# Edits to a minibinder against a CP12 domain-containing protein

The target was a CP12 domain-containing protein from Synechococcales.

Target sequence: MATIGDQLQTYRTALAEAQAKGDQAIARKIEQQIKDLEDFQQRHPDEAVAPSPLEVFCDLNPSDINCLVYDD

Starting binder sequence: HHFKLEGKVVDGFLIKRAYEGRFNKETKRWFVDIEVEALFSDIEIYSATVMLVLKKKGTYDAKFMILDKNGNTIWLEATFKKSELEN

Co-folded model of the target and the binder:
Amino acid sequence: MATIGDQLQTYRTALAEAQAKGDQAIARKIEQQIKDLEDFQQRHPDEAVAPSPLEVFCDLNPSDINCLVYDD
Amino acid sequence: HHFKLEGKVVDGFLIKRAYEGRFNKETKRWFVDIEVEALFSDIEIYSATVMLVLKKKGTYDAKFMILDKNGNTIWLEATFKKSELEN
């Protein structure tokens, strides 16, 4: 399992590649993923394992329709 | 924990690989990184994750976040019987 630090390094490598290709839309997406993951780490300092992108999204957006699940 | 997601098709996306599930005890939700392929388009996928919530009636509600290489987000939903994912 990847740590948050490992995932951040993976993102930074992918960012450099996107910038080198001039893929600015992907580069800005990766920059946002780095920021969101760093913010997640600050909110959850006892979490060593990298969260999935959807987990990060729902942590930031808990009321988003795509993060809501109704009780049965 | 490994959910048996590989080989399933949801809204024209094939789940090619599923990684170890991560349970969030605070929200009671599972998150699984997956690799998907669009079956009916040439969309290139950047990343994909599914959120799974076990319901009292014995099903998982699933919400998919699929990110393509153009920066678009594709949202999918599905329901699976518990036995489909855990056997």

All structures and changes in binding were predicted computationally, not measured.

## Asn70Asp

The binder's loop residue Asn70, which only grazed target Ala25 and Ile26, was changed to aspartate. Predicted binding was indistinguishable from that of the starting design, which remained the template for further edits. Asp70 stayed just as peripheral, which probably left its charge little to act on.

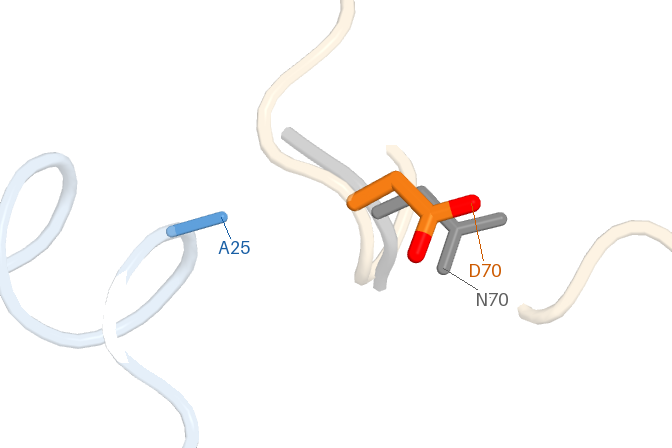
Asn70Asp near target Ala25, with the old side chain in gray, the new one in orange and the target in blue. Throughout, dashed lines are the polar contacts of just the one model drawn; a bond that most other predictions lack is treated as absent in the text.

## Trp75Phe

Trp75, on binder strand 7, lay against target Leu54, Phe57 and Asn66. Relative to the template, Trp75Phe was predicted to leave binding about the same, and it was not kept. Phe75 no longer reached Leu54 but still met Phe57 and Asn66, suggesting that a smaller aromatic ring could cover enough of this patch.

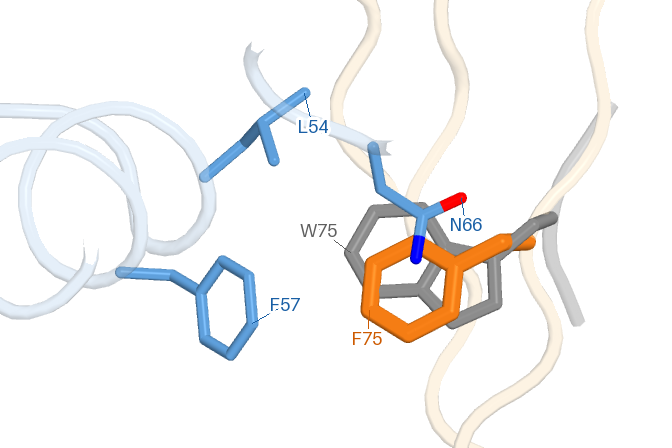
Trp75Phe with target Leu54, Phe57 and Asn66.

## Trp75Asn

This mutant replaced the same tryptophan, resting on target Leu54, Phe57 and Asn66, with a small polar residue. The edit amounted to a downgrade in predicted binding and was dropped. Asn75 hydrogen-bonded to Asn66 but lost both Leu54 and Phe57. The polar contact apparently could not make up for the hydrophobic cover of a ring.

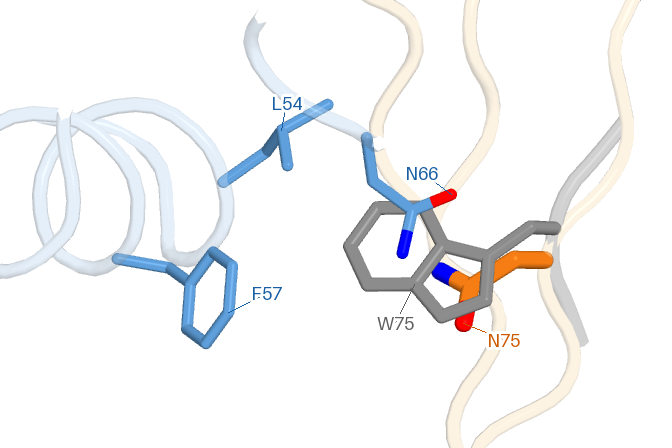
Trp75Asn with target Leu54, Phe57 and Asn66.

## Phe31Arg

Phe31, on binder strand 4, packed against target Leu54 and Glu55. With arginine there, the binder was predicted to stick far less tightly, and the template was retained. The mutant could not be placed reliably on the target. Although arginine might have paired with Glu55, the loss of an aromatic face beside Leu54 probably mattered more.

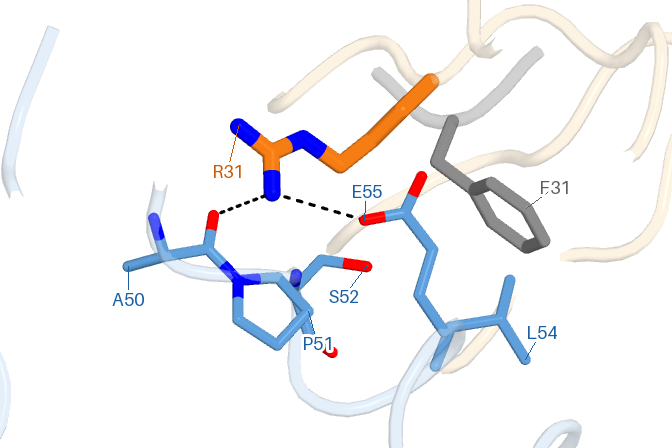
Phe31Arg with target Ala50, Pro51, Ser52, Leu54 and Glu55.

## Phe31Tyr

Phe31Tyr added a hydroxyl to the binder ring that lay on target Leu54 and Glu55. The prediction marked this mutant as probably tighter, and it became the template. Tyr31 kept both contacts, and binder Lys69 settled against target Ile26, a contact that had also appeared in neutral mutants. The hydroxyl may have suited the polar surroundings of Glu55, but the contacts did not explain the gain.

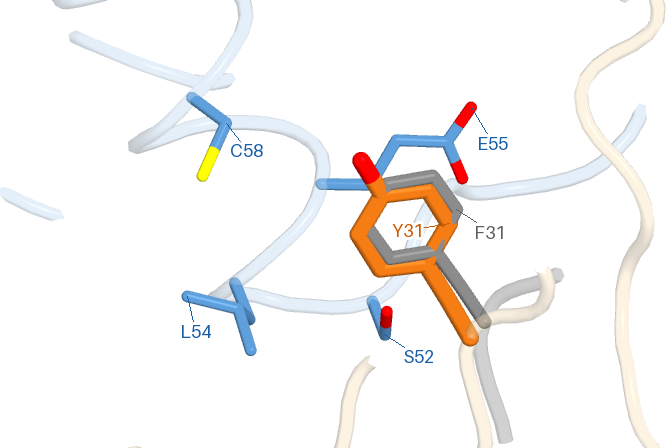
Phe31Tyr with target Ser52, Leu54, Glu55 and Cys58.

## Tyr46Leu, Thr49Glu and Met51Val

These edits all fell on binder strand 5. Tyr46 had touched target Ile26 and Ile30 and hydrogen-bonded to Gln33, Thr49 had met target Ser52 and Leu54, and Met51 had met target Leu54 and Cys67. Against the template, the mutant was predicted to be a far poorer binder, and it was discarded.

No dependable bound arrangement emerged. Losing the tyrosine's hydrogen bond, placing a long acid beside Leu54 and shortening the methionine could each have contributed, but their effects could not be separated.

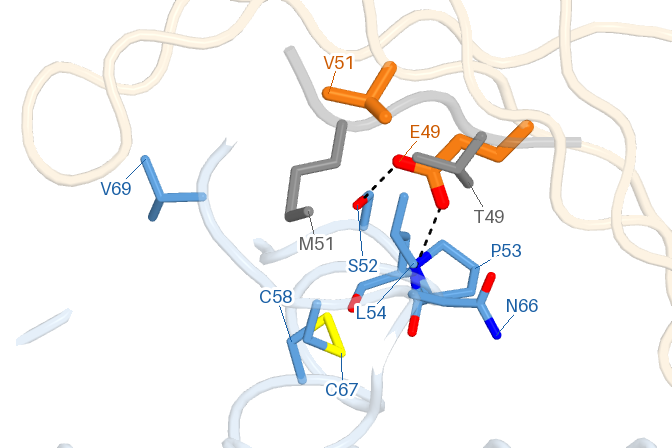
Thr49Glu and Met51Val with target residues including Ser52, Leu54 and Cys67.

## Glu26Arg

Glu26Arg reversed the charge of a binder loop residue that made only glancing contact with target His44. The edit was neutral for predicted binding and was not adopted. Arg26 leaned on His44 and formed a salt bridge with target Asp59. Such pairs at the rim of an interface compete with water, which may explain the lack of benefit.

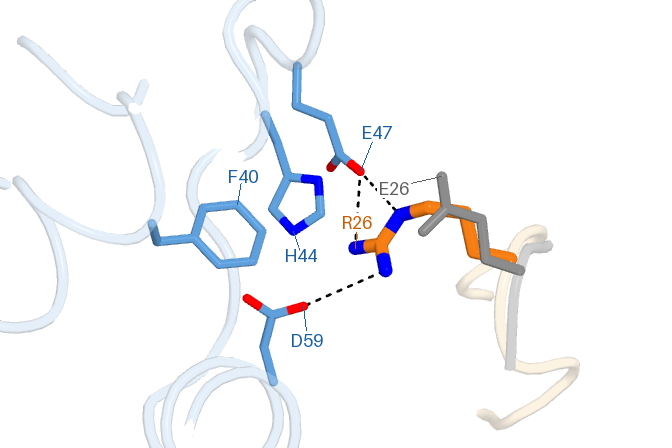
Glu26Arg with target Phe40, His44, Glu47 and Asp59.

## Asp68Leu

Asp68, on binder strand 6, scarcely reached target Ile26. With leucine in its place, the binder was expected to stick much as before, so the template stood. Leu68 made no lasting target contact and presumably had nowhere to bury its hydrophobic surface.

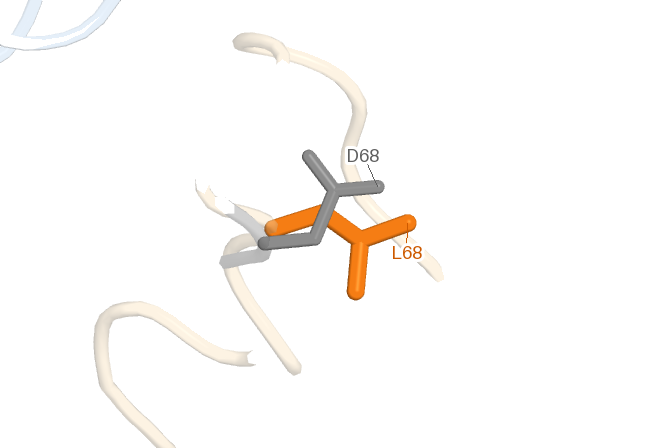
Asp68Leu, with no target residue near enough to be drawn.

## Met51Gly

Met51Gly removed the side chain on binder strand 5 that touched target Leu54 and Cys67. In the prediction, the mutant was hard to distinguish from the template, and it was not carried forward.

Gly51 only brushed Leu54, and binder Lys55 and Asp61 lost contact with target Asp71 and Val69, respectively. Meanwhile, binder Asn24 packed against target Glu55, and binder Arg29 hydrogen-bonded to the backbone of target Asn66. These shifts may have offset one another, or the methionine may have contributed little.

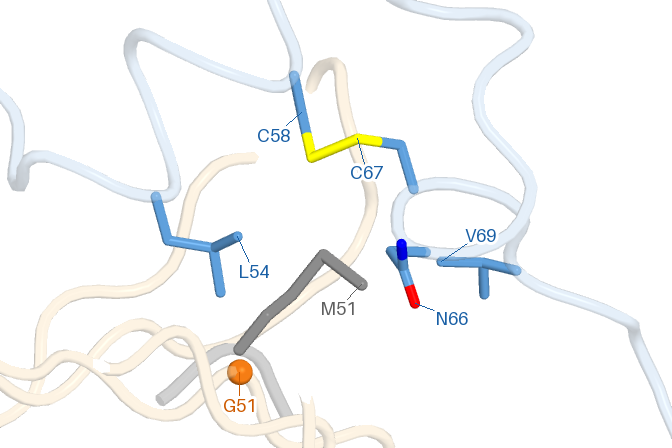
Met51Gly with target Leu54, Cys58, Asn66, Cys67 and Val69.

## Thr49Asp

Thr49, which sat on binder strand 5 against target Ser52 and Leu54, was changed to aspartate. The edit was an upgrade to predicted binding and joined Tyr31 in the template.

Asp49 touched target Ser52, Pro53 and Leu54, and hydrogen-bonded to Ser52 and the Leu54 backbone. A target helix began here, and the first turn of a helix has unpaired backbone NH groups. A short, negatively charged side chain was probably well placed to cap it.

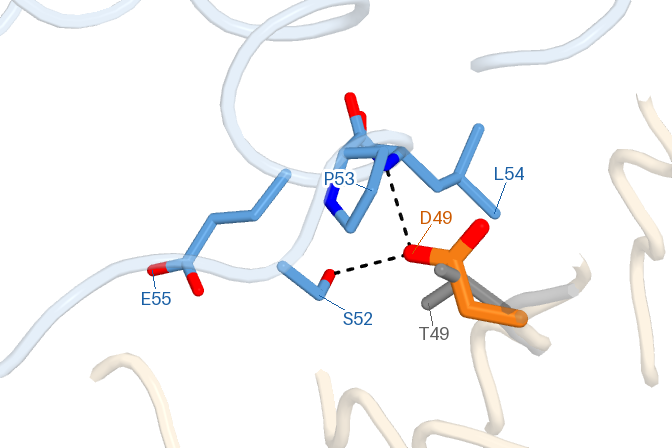
Thr49Asp with target Ser52, Pro53, Leu54 and Glu55.

## Tyr31Asn, Leu67Trp and Trp75Lys

This mutant removed the binder rings of Tyr31, on target Leu54 and Glu55, and Trp75, on target Leu54, Phe57 and Asn66. It also enlarged Leu67 of strand 6, which had skimmed target Lys29 and Gln33. The binder was predicted to hold far less tightly, and the edits were rejected.

Neither Asn31 nor Lys75 reached Leu54, and binder Arg22 lost its salt bridge to target Glu47. Asn31 did hydrogen-bond to target Ser52, and Trp67 met target Gln33 and Pro53. Uncovering Leu54 was a plausible cause, although no single edit could be blamed.

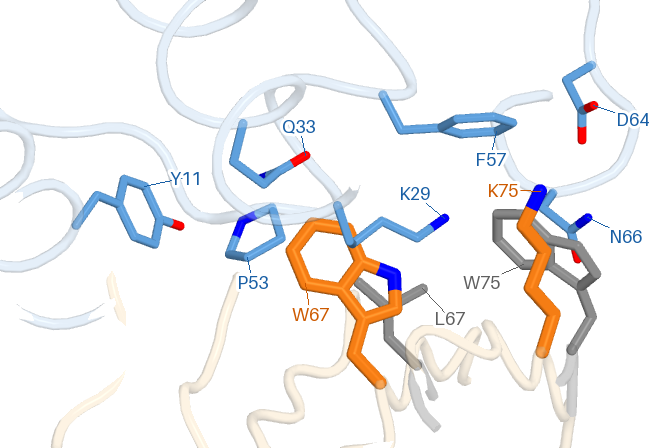
Trp75Lys and Leu67Trp with target residues including Lys29, Gln33, Pro53, Phe57 and Asn66.

## Met65Val

Met65, on binder strand 6, contacted target Pro53, Leu54 and Phe57. Compared with the template, Met65Val was predicted to give a poorer binder and was set aside. Val65 retained only Leu54, so the branched side chain was probably too short to span this hydrophobic surface.

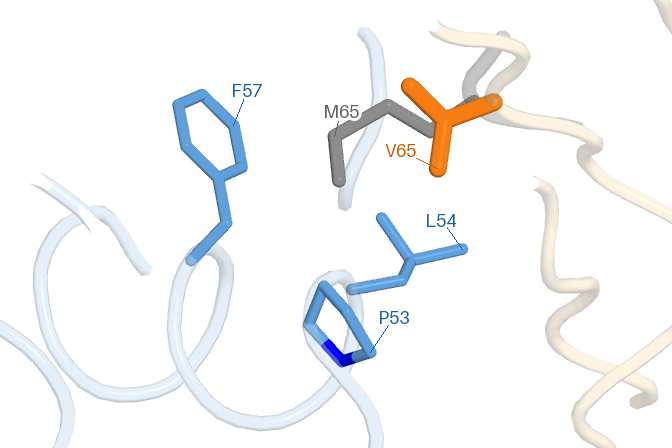
Met65Val with target Pro53, Leu54 and Phe57.

## Asp49Ile

Isoleucine replaced binder Asp49, which had hydrogen-bonded to target Ser52 and the Leu54 backbone. This was a downgrade in computed binding, and the template kept its aspartate. Ile49 still touched target Ser52, Pro53 and Leu54, but without the hydrogen bonds. Binder Tyr46 also lost its bond to target Gln33, and binder Met65 parted from target Phe57. The result supported the inference that this site rewarded polar capping over packing alone.

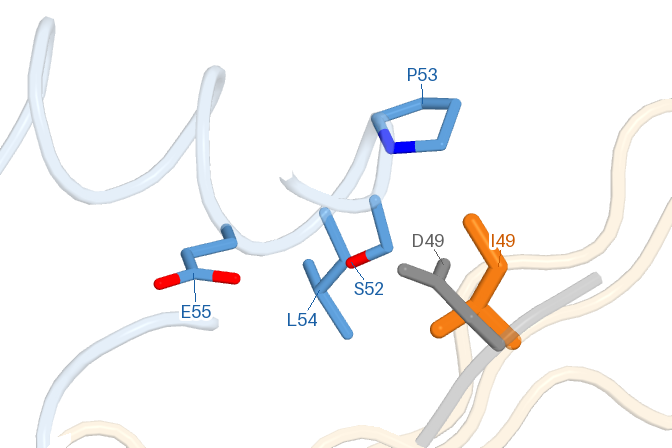
Asp49Ile with target Ser52, Pro53, Leu54 and Glu55.

## Arg22Glu, Arg29Glu and Lys55Arg

Before these edits, Arg22 on binder strand 3 formed salt bridges with target Glu47 and Glu55, and Arg29 on strand 4 grazed target Val69. Lys55 on strand 5 engaged the target's tail from Tyr70 to Asp72. The mutant was predicted to stick less tightly and was not kept.

Glu22 lost the salt bridges and touched only target Met1, while Glu29 stayed marginal. Arg55 preserved the tail contacts and added a hydrogen bond to the backbone of target Asp71. Charge reversal beside the target's glutamates seemed the likeliest cause, but it was not tested alone.

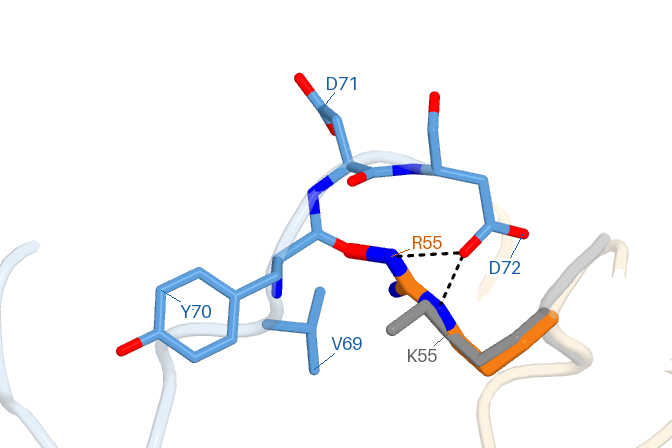
Lys55Arg with target Val69, Tyr70, Asp71 and Asp72.

## Lys57Asp, Leu67Phe and Asn70Asp

Each binder residue edited here had made only faint contact: Lys57, in a loop, with target Asp72; Leu67, on strand 6, with target Lys29 and Gln33; and Asn70, in another loop, with target Ala25. The mutant was computed to be probably tighter than the template and replaced it.

Phe67 rested on Lys29, Asp57 had no stable target contact, and Asp70 remained peripheral. Binder Arg29 gained a hydrogen bond to the target Cys67 backbone, and the binder Lys56 backbone gained one to target Asp71, while binder Lys55 lost its bond to target Tyr70. The ring may have helped by covering the hydrocarbon part of Lys29. Asn70Asp alone had been neutral earlier, but the gain could be credited only to the set.

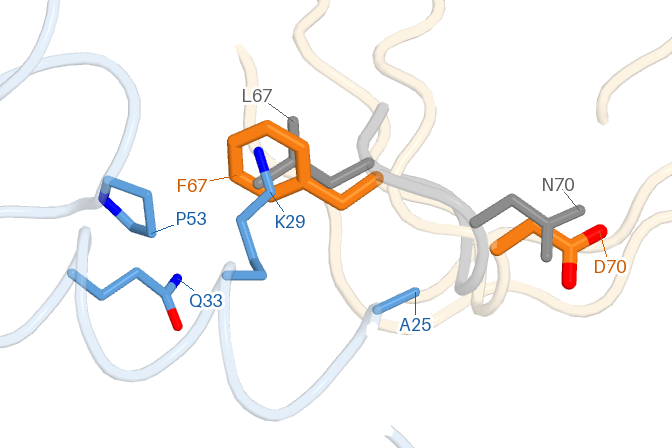
Leu67Phe and Asn70Asp with target Ala25, Lys29, Gln33 and Pro53.

## Glu26Arg in a different background

Binder Glu26, still only brushing target His44 from its loop, was again changed to arginine. Against the updated template, the edit was predicted to leave binding essentially unchanged, and it was not retained. Arg26 touched His44 and formed salt bridges with target Glu47 and Asp59, while binder Arg22 lost its packing against target Glu55. Extra charge pairs from this loop again appeared to add little.

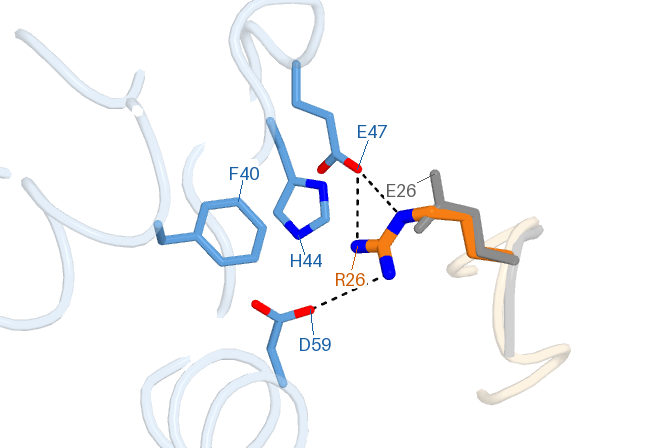
Glu26Arg with target Phe40, His44, Glu47 and Asp59.

## The combined edits and the target's preferences

The best design carried Phe31Tyr, Thr49Asp, Lys57Asp, Leu67Phe and Asn70Asp. It was predicted to bind far better than the starting design, and its interface was modelled with confidence.

Final binder sequence: HHFKLEGKVVDGFLIKRAYEGRFNKETKRWYVDIEVEALFSDIEIYSADVMLVLKKDGTYDAKFMIFDKDGNTIWLEATFKKSELEN

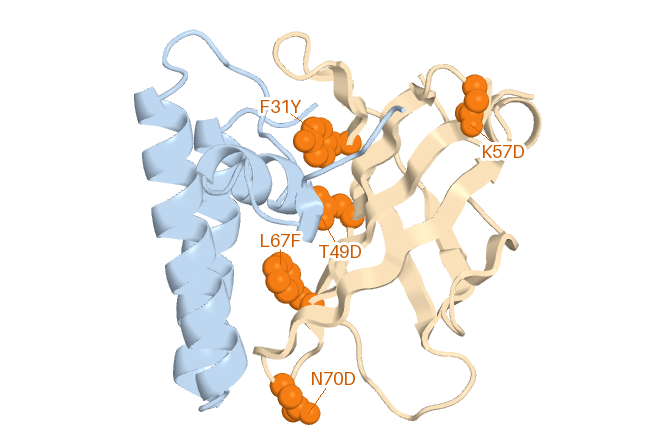
The final complex, with the target in pale blue, the binder in pale orange and the side chains that differ from the start as orange spheres.

The predictions favored a binder that enclosed the target helix around Pro53, Leu54 and Phe57. This called for an aromatic ring at binder position 31, preferably tyrosine; tryptophan or phenylalanine at 75; and a long hydrophobic side chain such as methionine at 65. At position 49 they favored aspartate, which hydrogen-bonded to the start of that helix. Evidence from combined edits was less direct, but was consistent with keeping binder Arg22 beside target Glu47 and Glu55, Tyr46 against target Ile26, Ile30 and Gln33, and Phe67 on target Lys29, together with binder Asp57 and Asp70.

The predictions disfavored trading the rings at binder positions 31 and 75 for charged or small polar residues, shortening Met65, and putting isoleucine at 49. Glutamate at 22 or 49 was also suspect, though each was tried only alongside other edits. Salt bridges from position 26, leucine at 68 and removal of the Met51 side chain made little difference to predicted binding.